A nanobody against a DUF6508 domain

The surface this nanobody covers belongs to a DUF6508 domain-containing protein from Oscillochloridaceae. On one side, a strand runs into a loop rich in aromatic residues; on the other, a short threonine-rich loop lies among helices. All structures and binding outcomes here are computed predictions, and none is measured.

Target: MISSPNEISLSQLDALLAFLPIFERPGYSFGEWQTQPGVFPYWSASPETSAFIHALHREGFITPFDWGAWPEEARRYTEGGATALATADLTTLRKLMTSYVRADRFTTGTLASLFQSGQITAVLRRLRQIRDAMGAQDQEGQ

Starting nanobody: DVQLQASGGGSVQAGGSLRLSCVASQNLLSFFMMGWYRQVPGSQRERVALIFRGGTYYAGSVEGRFTISRDNAKNSIYLQMNNLKPEDSAVYYCRALSLLWYWGQGTQVTVSS

Computed backbone of the complex, before any changes:
Amino acid sequence: MISSPNEISLSQLDALLAFLPIFERPGYSFGEWQTQPGVFPYWSASPETSAFIHALHREGFITPFDWGAWPEEARRYTEGGATALATADLTTLRKLMTSYVRADRFTTGTLASLFQSGQITAVLRRLRQIRDAMGAQDQEGQ
Amino acid sequence: DVQLQASGGGSVQAGGSLRLSCVASQNLLSFFMMGWYRQVPGSQRERVALIFRGGTYYAGSVEGRFTISRDNAKNSIYLQMNNLKPEDSAVYYCRALSLLWYWGQGTQVTVSS
């Protein structure tokens, strides 16, 4: 079960969002595919990309949930890109990232594709919007 | 929605040949990686052959005997399997990667000694 949005703090979100300026740099390389004759290709994440993946776990963003019918929803958000993400809430983004990490454990290349396409950067941009709204709400409540 | 349909399986004697086909519901050029996997009941699914960035890659156990190819006009990939061995018996699946991996129903290959 994915924790409610109230169980992840602004500082935890800020730790993840610290990667966004890095990933937004024009031409940033998220990693390299390694190829050689007789060996199946594999992907080596950059240091910052690897650190971001570890931060997802460390900050509790990745969490178990009932998979149920979620694979179809994950495809919809993924194929729709930034437009589909525009209305996603925090719970949805956590389910998406959890789905991506789980899929990559079973089949190499999922995270490579999602980083290189800009999909994960789009998720982070949506997360920033949610984080900023949470911060503004706190200020109004004071 | 991406759909992949594999066909061409069957029964052959050791030393024989089969050609598997996989038809995709969309243009093959939209995939970063595509290929064939196989699974024997009770075992983990293993990679057999992949196409990636114009290169072809094979499991060591099939290299020299199997050839993966594609026909972009027919949205199809193929696996030519020569000099088949009993240990090649499995359900064969085609798979393709764009943003996410897609696959469909498998096709049974049975090789008798």

Residues are numbered sequentially along each chain, without an antibody numbering scheme. Each design is made from the best so far, the incumbent, and compared with it. Substitutions are always in the binder.

1. Phe32 in CDR1 rests on the target's Ser113. In CDR2, Phe52 lies against the target's Trp33, Thr35 and Pro41, while Arg53 grazes that same Trp33. Does a design with Phe32→Leu, Phe52→Trp and Arg53→Tyr bind more tightly or more loosely? Prediction: far more loosely. No reliable model of the complex emerges, and the loss cannot be assigned to any one substitution.

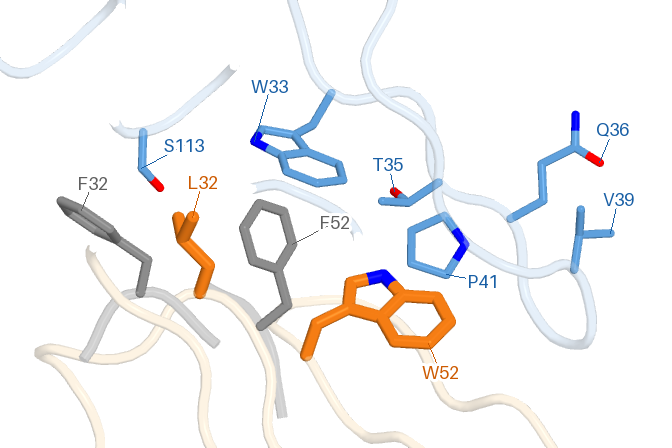
Phe52→Trp and Phe32→Leu near the target's Trp33, Thr35, Pro41 and Ser113, with old side chains gray, new ones orange and target residues blue. Here and below, any dashes link polar atoms that lie close in one sampled model; the text goes by what most predictions agree on, which may be fewer bonds.

2. Leu50 in CDR2 leans on the target's Phe40. With Leu50→Trp, would the binder hold on more firmly? Prediction: no, much less firmly. Its placement on the target becomes uncertain. The bulky indole may be hard to accommodate among its present neighbours, though there are no contacts to confirm this.

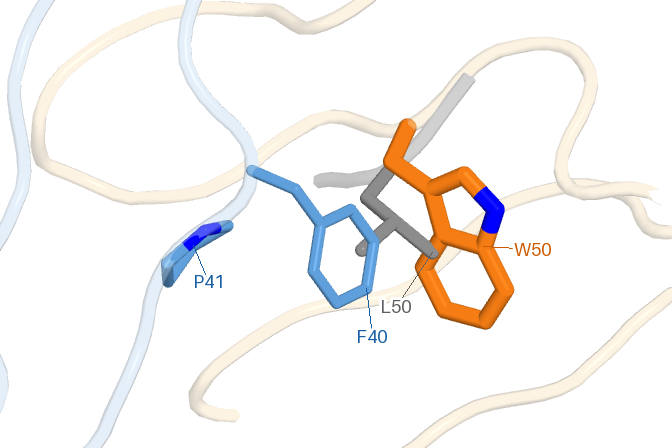
Leu50→Trp beside the target's Phe40 and Pro41.

3. Tyr57 in CDR2 covers the target's Thr35, Phe40 and Pro41. In CDR3, Leu99 meets the target's Thr78 and Leu114, and Tyr102 hydrogen-bonds to its Arg75 and Glu79. Do Tyr57→Leu, Leu99→Trp and Tyr102→Arg together compromise binding? Prediction: yes, severely. The complex cannot be modelled with confidence. Both the loop-facing and helix-facing sides change at once, so either could be responsible.

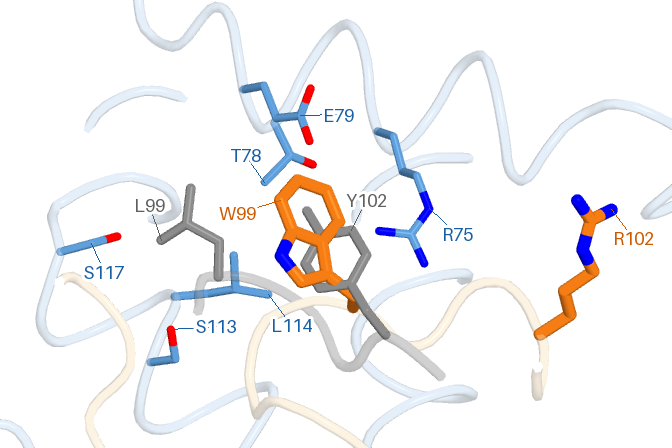
Leu99→Trp and Tyr102→Arg, laid onto the earlier design's pose, near the target's Arg75, Thr78, Glu79 and Leu114.

4. Tyr58 in CDR2 only brushes the target's Phe40. Does Tyr58→Phe tighten or loosen binding? Prediction: neither; it binds about as well, and the incumbent stays. Phenylalanine makes the same glancing contact, which suggests that the hydroxyl contributes little here.

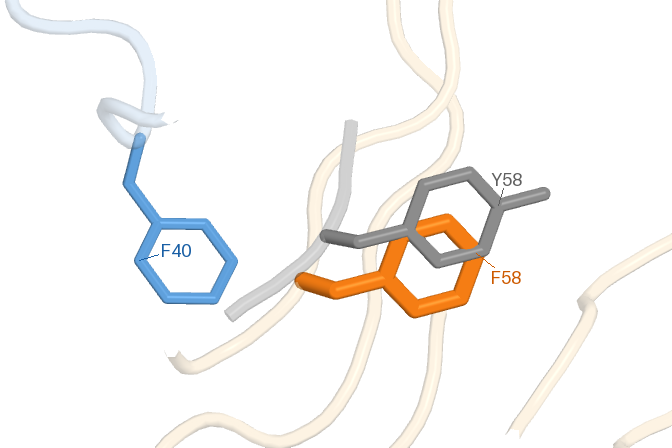
Tyr58→Phe near the target's Phe40.

5. Consider Phe52 by itself, seated on the target's Trp33, Thr35 and Pro41. Would Phe52→Val give a firmer hold? Prediction: no, a far weaker one. No dependable binding arrangement is found. Valine is hydrophobic too, but it is short and branched, and probably cannot span the surface that the ring covers.

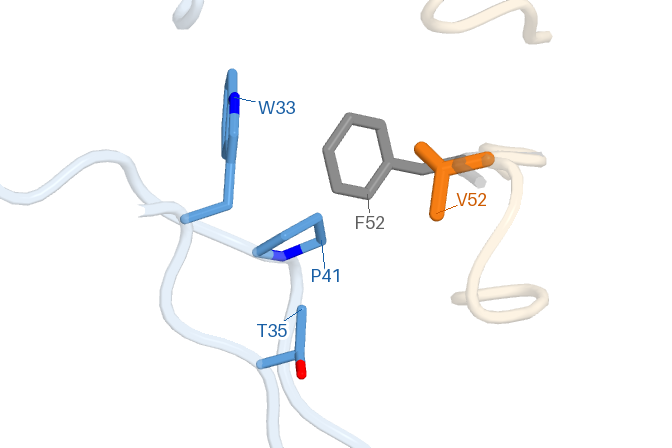
Phe52→Val beside the target's Trp33, Thr35 and Pro41.

6. Tyr57 lays its ring across the target's Thr35, Phe40 and Pro41. Does Tyr57→Ala compromise binding? Prediction: yes, greatly. Alanine touches the target's Val39 and Phe40 but gives up Thr35 and Pro41, and the binder's Phe52 parts from the target's Trp33. The tyrosine seems both to cover the loop and to help position its aromatic neighbour.

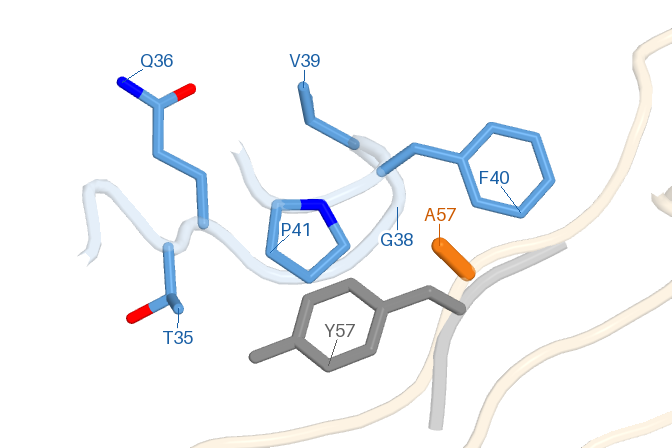
Tyr57→Ala against the target's loop, including Thr35, Val39, Phe40 and Pro41.

7. Phe52 bridges the target's Trp33, Thr35 and Pro41. Is binding tighter or looser with Phe52→Leu? Prediction: much looser. Leucine keeps only Pro41, and a new hydrogen bond from the binder's Trp101 to the backbone of the target's Thr107 does not compensate. A flat ring apparently offers a reach that this aliphatic side chain lacks.

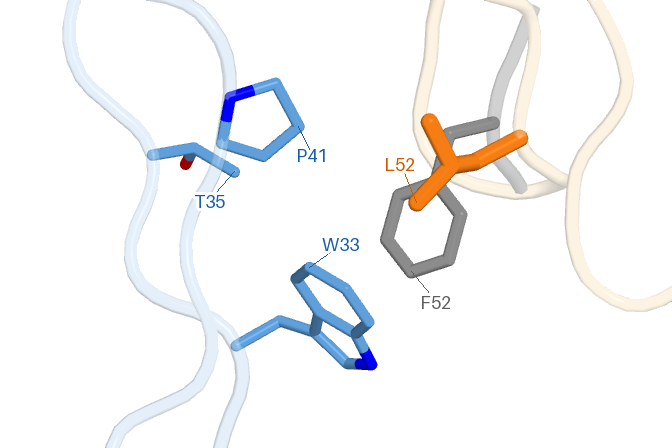
Phe52→Leu with the target's Trp33, Thr35 and Pro41.

8. Phe52 and Tyr57 share the target's Thr35 and Pro41, while Arg53 skims its Trp33. Would Phe52→Ile, Arg53→Glu and Tyr57→Lys strengthen the grip? Prediction: no, they weaken it greatly. The model settles on no trustworthy position for the binder. Removing both rings is a plausible cause, given the single substitutions at those sites, but the charge changes may also matter.

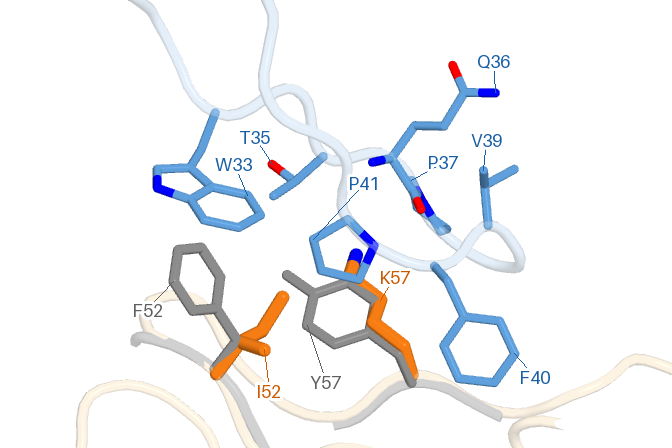
Tyr57→Lys and Phe52→Ile, laid onto the earlier design's pose, near the target's Trp33, Thr35, Phe40 and Pro41.

9. Arg95, at the base of CDR3, hydrogen-bonds to the target's Thr107. Does Arg95→Ser compromise binding? Prediction: no, it is an improvement, and this design becomes the incumbent. Serine makes no lasting contact with the target, but the binder's framework residue Trp103 now settles against Thr107. Removing the long, charged side chain may allow closer packing that is worth more than the hydrogen bond.

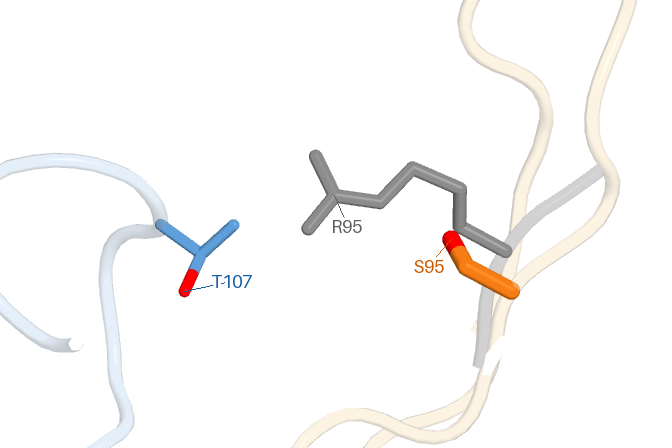
Arg95→Ser near the target's Thr107.

10. In the new incumbent, Leu97 of CDR3 sits on the target's Gly109 and Ser113. Does Leu97→Phe bind more tightly or more loosely? Prediction: more loosely. The ring keeps both partners and adds the target's Thr110, but the binder's Leu100 loses the target's Tyr100. The added bulk may nudge CDR3 out of place, so that a local gain costs packing elsewhere.

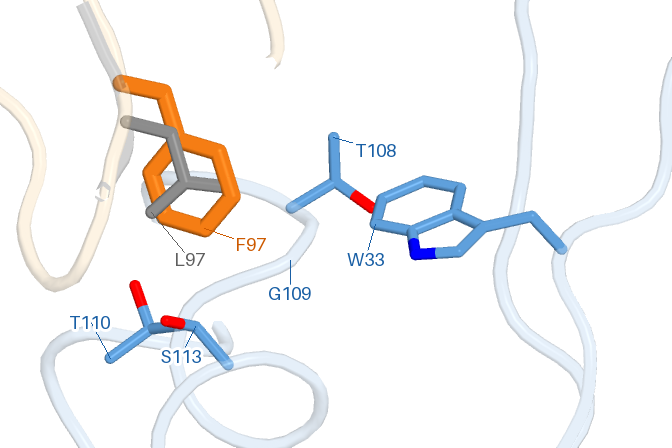
Leu97→Phe beside the target's Gly109, Thr110 and Ser113.

11. Leu50 presses on the target's Phe40 and Tyr58 grazes it, while Tyr102 rests on the target's Arg75 and hydrogen-bonds to its Glu79. With Leu50→Trp, Tyr58→Phe and Tyr102→His, would the binder hold more firmly? Prediction: yes, and all three are carried forward. Trp50 reaches the target's Phe40, Pro41 and Thr108, Phe58 stays marginal, and His102 just brushes Arg75. The broader tryptophan contact may help, but no substitution can be credited alone. Recall that Leu50→Trp fares very badly in design 2, where Arg95 is still present. Ser95 may make room for it, or the accompanying substitutions may be what matters.

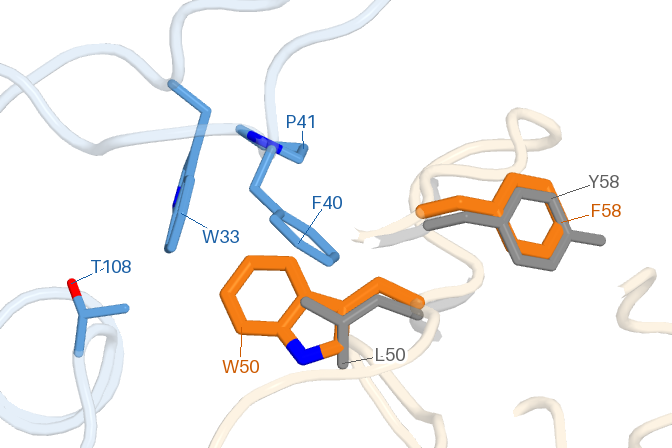
Leu50→Trp and Tyr58→Phe near the target's Trp33, Phe40, Pro41 and Thr108.

12. Met33 in CDR1 lies on the target's Trp33, and Phe58 skims its Phe40. Trp101 in CDR3 covers the target's Thr107 and hydrogen-bonds to the backbone of Thr108. Do Met33→Glu, Phe58→Tyr and Trp101→Lys compromise binding? Prediction: yes, badly. No convincing complex forms in the model. Since the two rings are interchangeable at position 58 in design 4, suspicion falls on the charges placed at packed positions, without distinguishing between them.

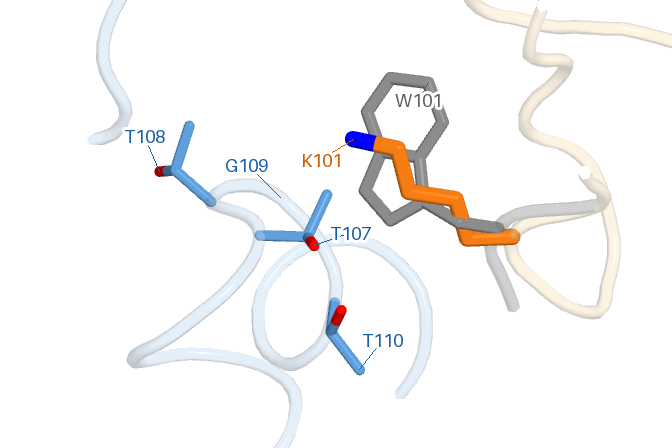
Trp101→Lys, laid onto the earlier design's pose, by the target's Thr107, Thr108, Gly109 and Thr110.

13. Phe52 still meets the target's Trp33, Thr35 and Pro41. Does Phe52→Trp, on its own, tighten or loosen binding? Prediction: it loosens it greatly. The indole keeps Thr35 and Pro41 but loses Trp33, and its neighbours rearrange. The binder's Trp50 leaves the target's Pro41 and Thr108, Tyr57 trades Thr35 for Val39, and Met33 picks up Phe40 and Pro41. With smaller residues also faring poorly, this site seems to require phenylalanine's particular size and shape.

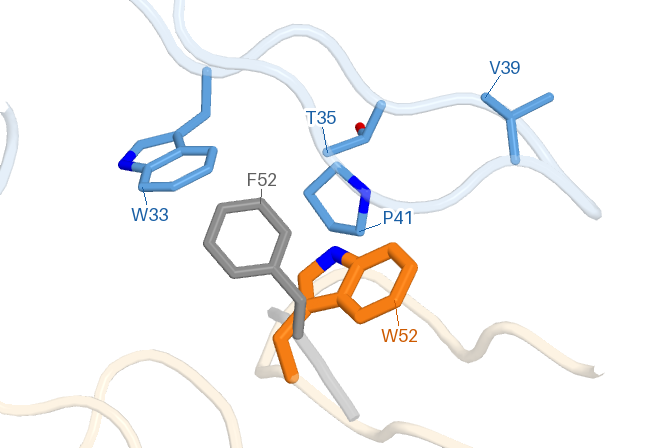
Phe52→Trp among the target's Trp33, Thr35, Val39 and Pro41.

14. Thr56 in CDR2 has no persistent contact with the target. Would Thr56→Ala make the hold firmer? Prediction: no, it is about as firm as before, and the incumbent stays. Alanine likewise stays clear of the target, so there is probably little to gain or lose.

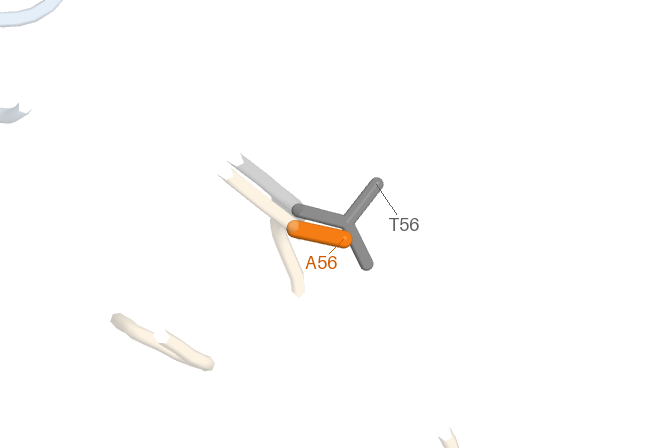
Thr56→Ala, with no target residue close enough to be drawn.

15. The binder's Met33 nestles against the target's Trp33. Does Met33→Arg compromise binding? Prediction: yes, severely. The binder can no longer be placed with confidence. Arginine can stack on tryptophan, but burying its charge is costly. Together with the glutamate in design 12, this suggests that the position suits a neutral, hydrophobic side chain.

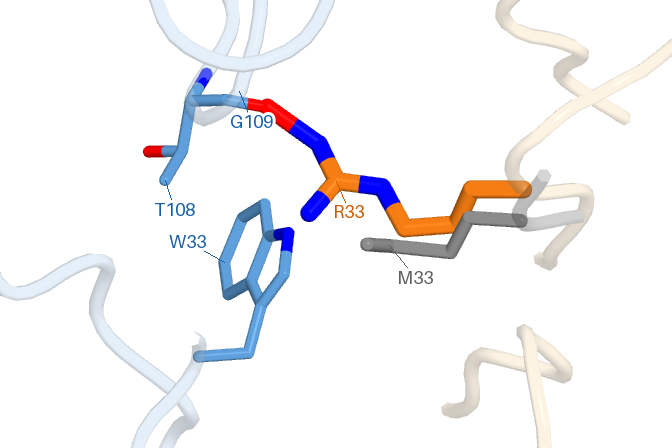
Met33→Arg near the target's Trp33, Thr108 and Gly109.

16. Ser98 in CDR3 hydrogen-bonds through its backbone to the target's Ser113. Is binding tighter or looser with Ser98→Lys? Prediction: tighter, and this design takes over as the incumbent. Lysine makes only faint contact with Ser113 and gains no new partner, so the contacts do not explain the improvement.

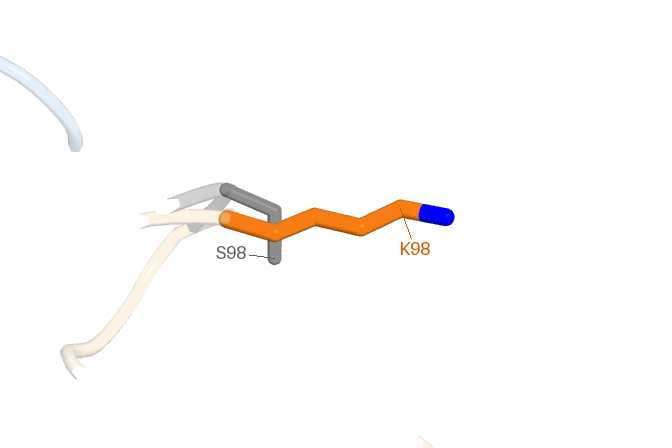
Ser98→Lys, with no target residue near enough to be shown.

17. Tyr57 continues to cover the target's Thr35, Phe40 and Pro41. Would Tyr57→Asn hold the target more firmly? Prediction: no, far less firmly. Asparagine keeps Phe40 and Pro41 and hydrogen-bonds to the backbone of the target's Val39, while the binder's Leu99 gains the target's Leu114. Like alanine, however, it loses Thr35. A new hydrogen bond apparently cannot replace the ring's broad coverage.

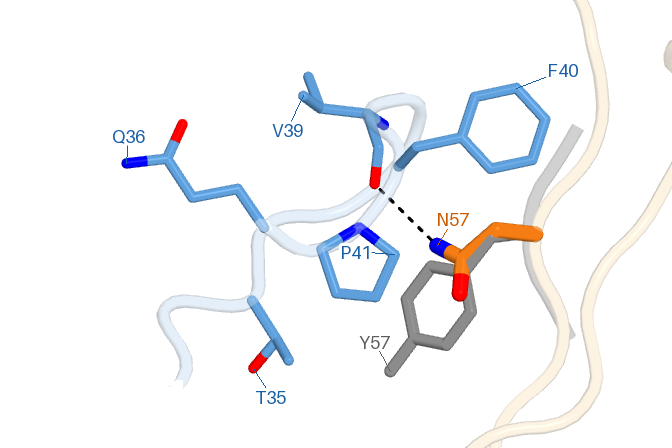
Tyr57→Asn against the target's Thr35, Val39, Phe40 and Pro41.

The best overall is design 16, which carries Leu50→Trp, Tyr58→Phe, Arg95→Ser, Ser98→Lys and Tyr102→His. Its interface is modelled with confidence, and it is predicted to bind far better than the starting nanobody.

Final nanobody: DVQLQASGGGSVQAGGSLRLSCVASQNLLSFFMMGWYRQVPGSQRERVAWIFRGGTYFAGSVEGRFTISRDNAKNSIYLQMNNLKPEDSAVYYCSALKLLWHWGQGTQVTVSS

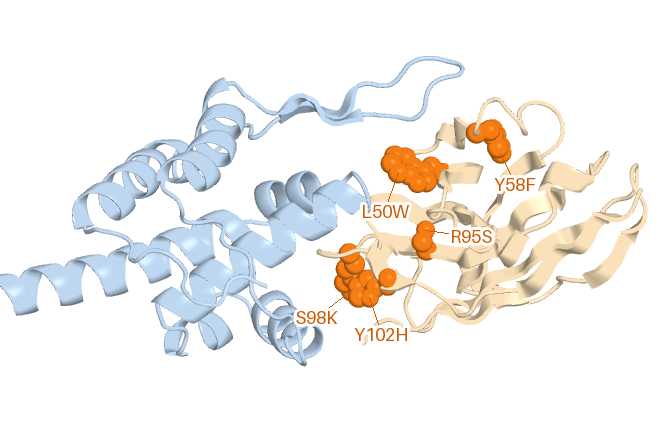
The whole final complex, with the target pale blue, the binder pale orange and the side chains that differ from the start as orange spheres.

What does this target want from a binder? Over its Trp33, Thr35, Phe40 and Pro41, the predictions favor closely fitted aromatic and hydrophobic side chains: phenylalanine at binder position 52, tyrosine at 57 and neutral methionine at 33. Tryptophan at 50 joins this group, but is favored only in the company of Ser95, Phe58 and His102.

Around the target's Thr107 and Thr108, they favor a small residue at binder position 95, with Tyr37, Trp101 and Trp103 packed against Thr107. Toward the helices, leucine is preferred to phenylalanine at 97, and the binder's Leu99 and Leu100 between them cover the target's Thr78, Tyr100 and Leu114. Lysine is favored at 98 for reasons that remain unclear, while positions 56 and 58 tolerate the modest changes tried.

The predictions argue against resizing Phe52, removing the ring of Tyr57 or putting a charge at binder position 33. They also argue against accepting an extra contact or hydrogen bond at the expense of the surrounding packing.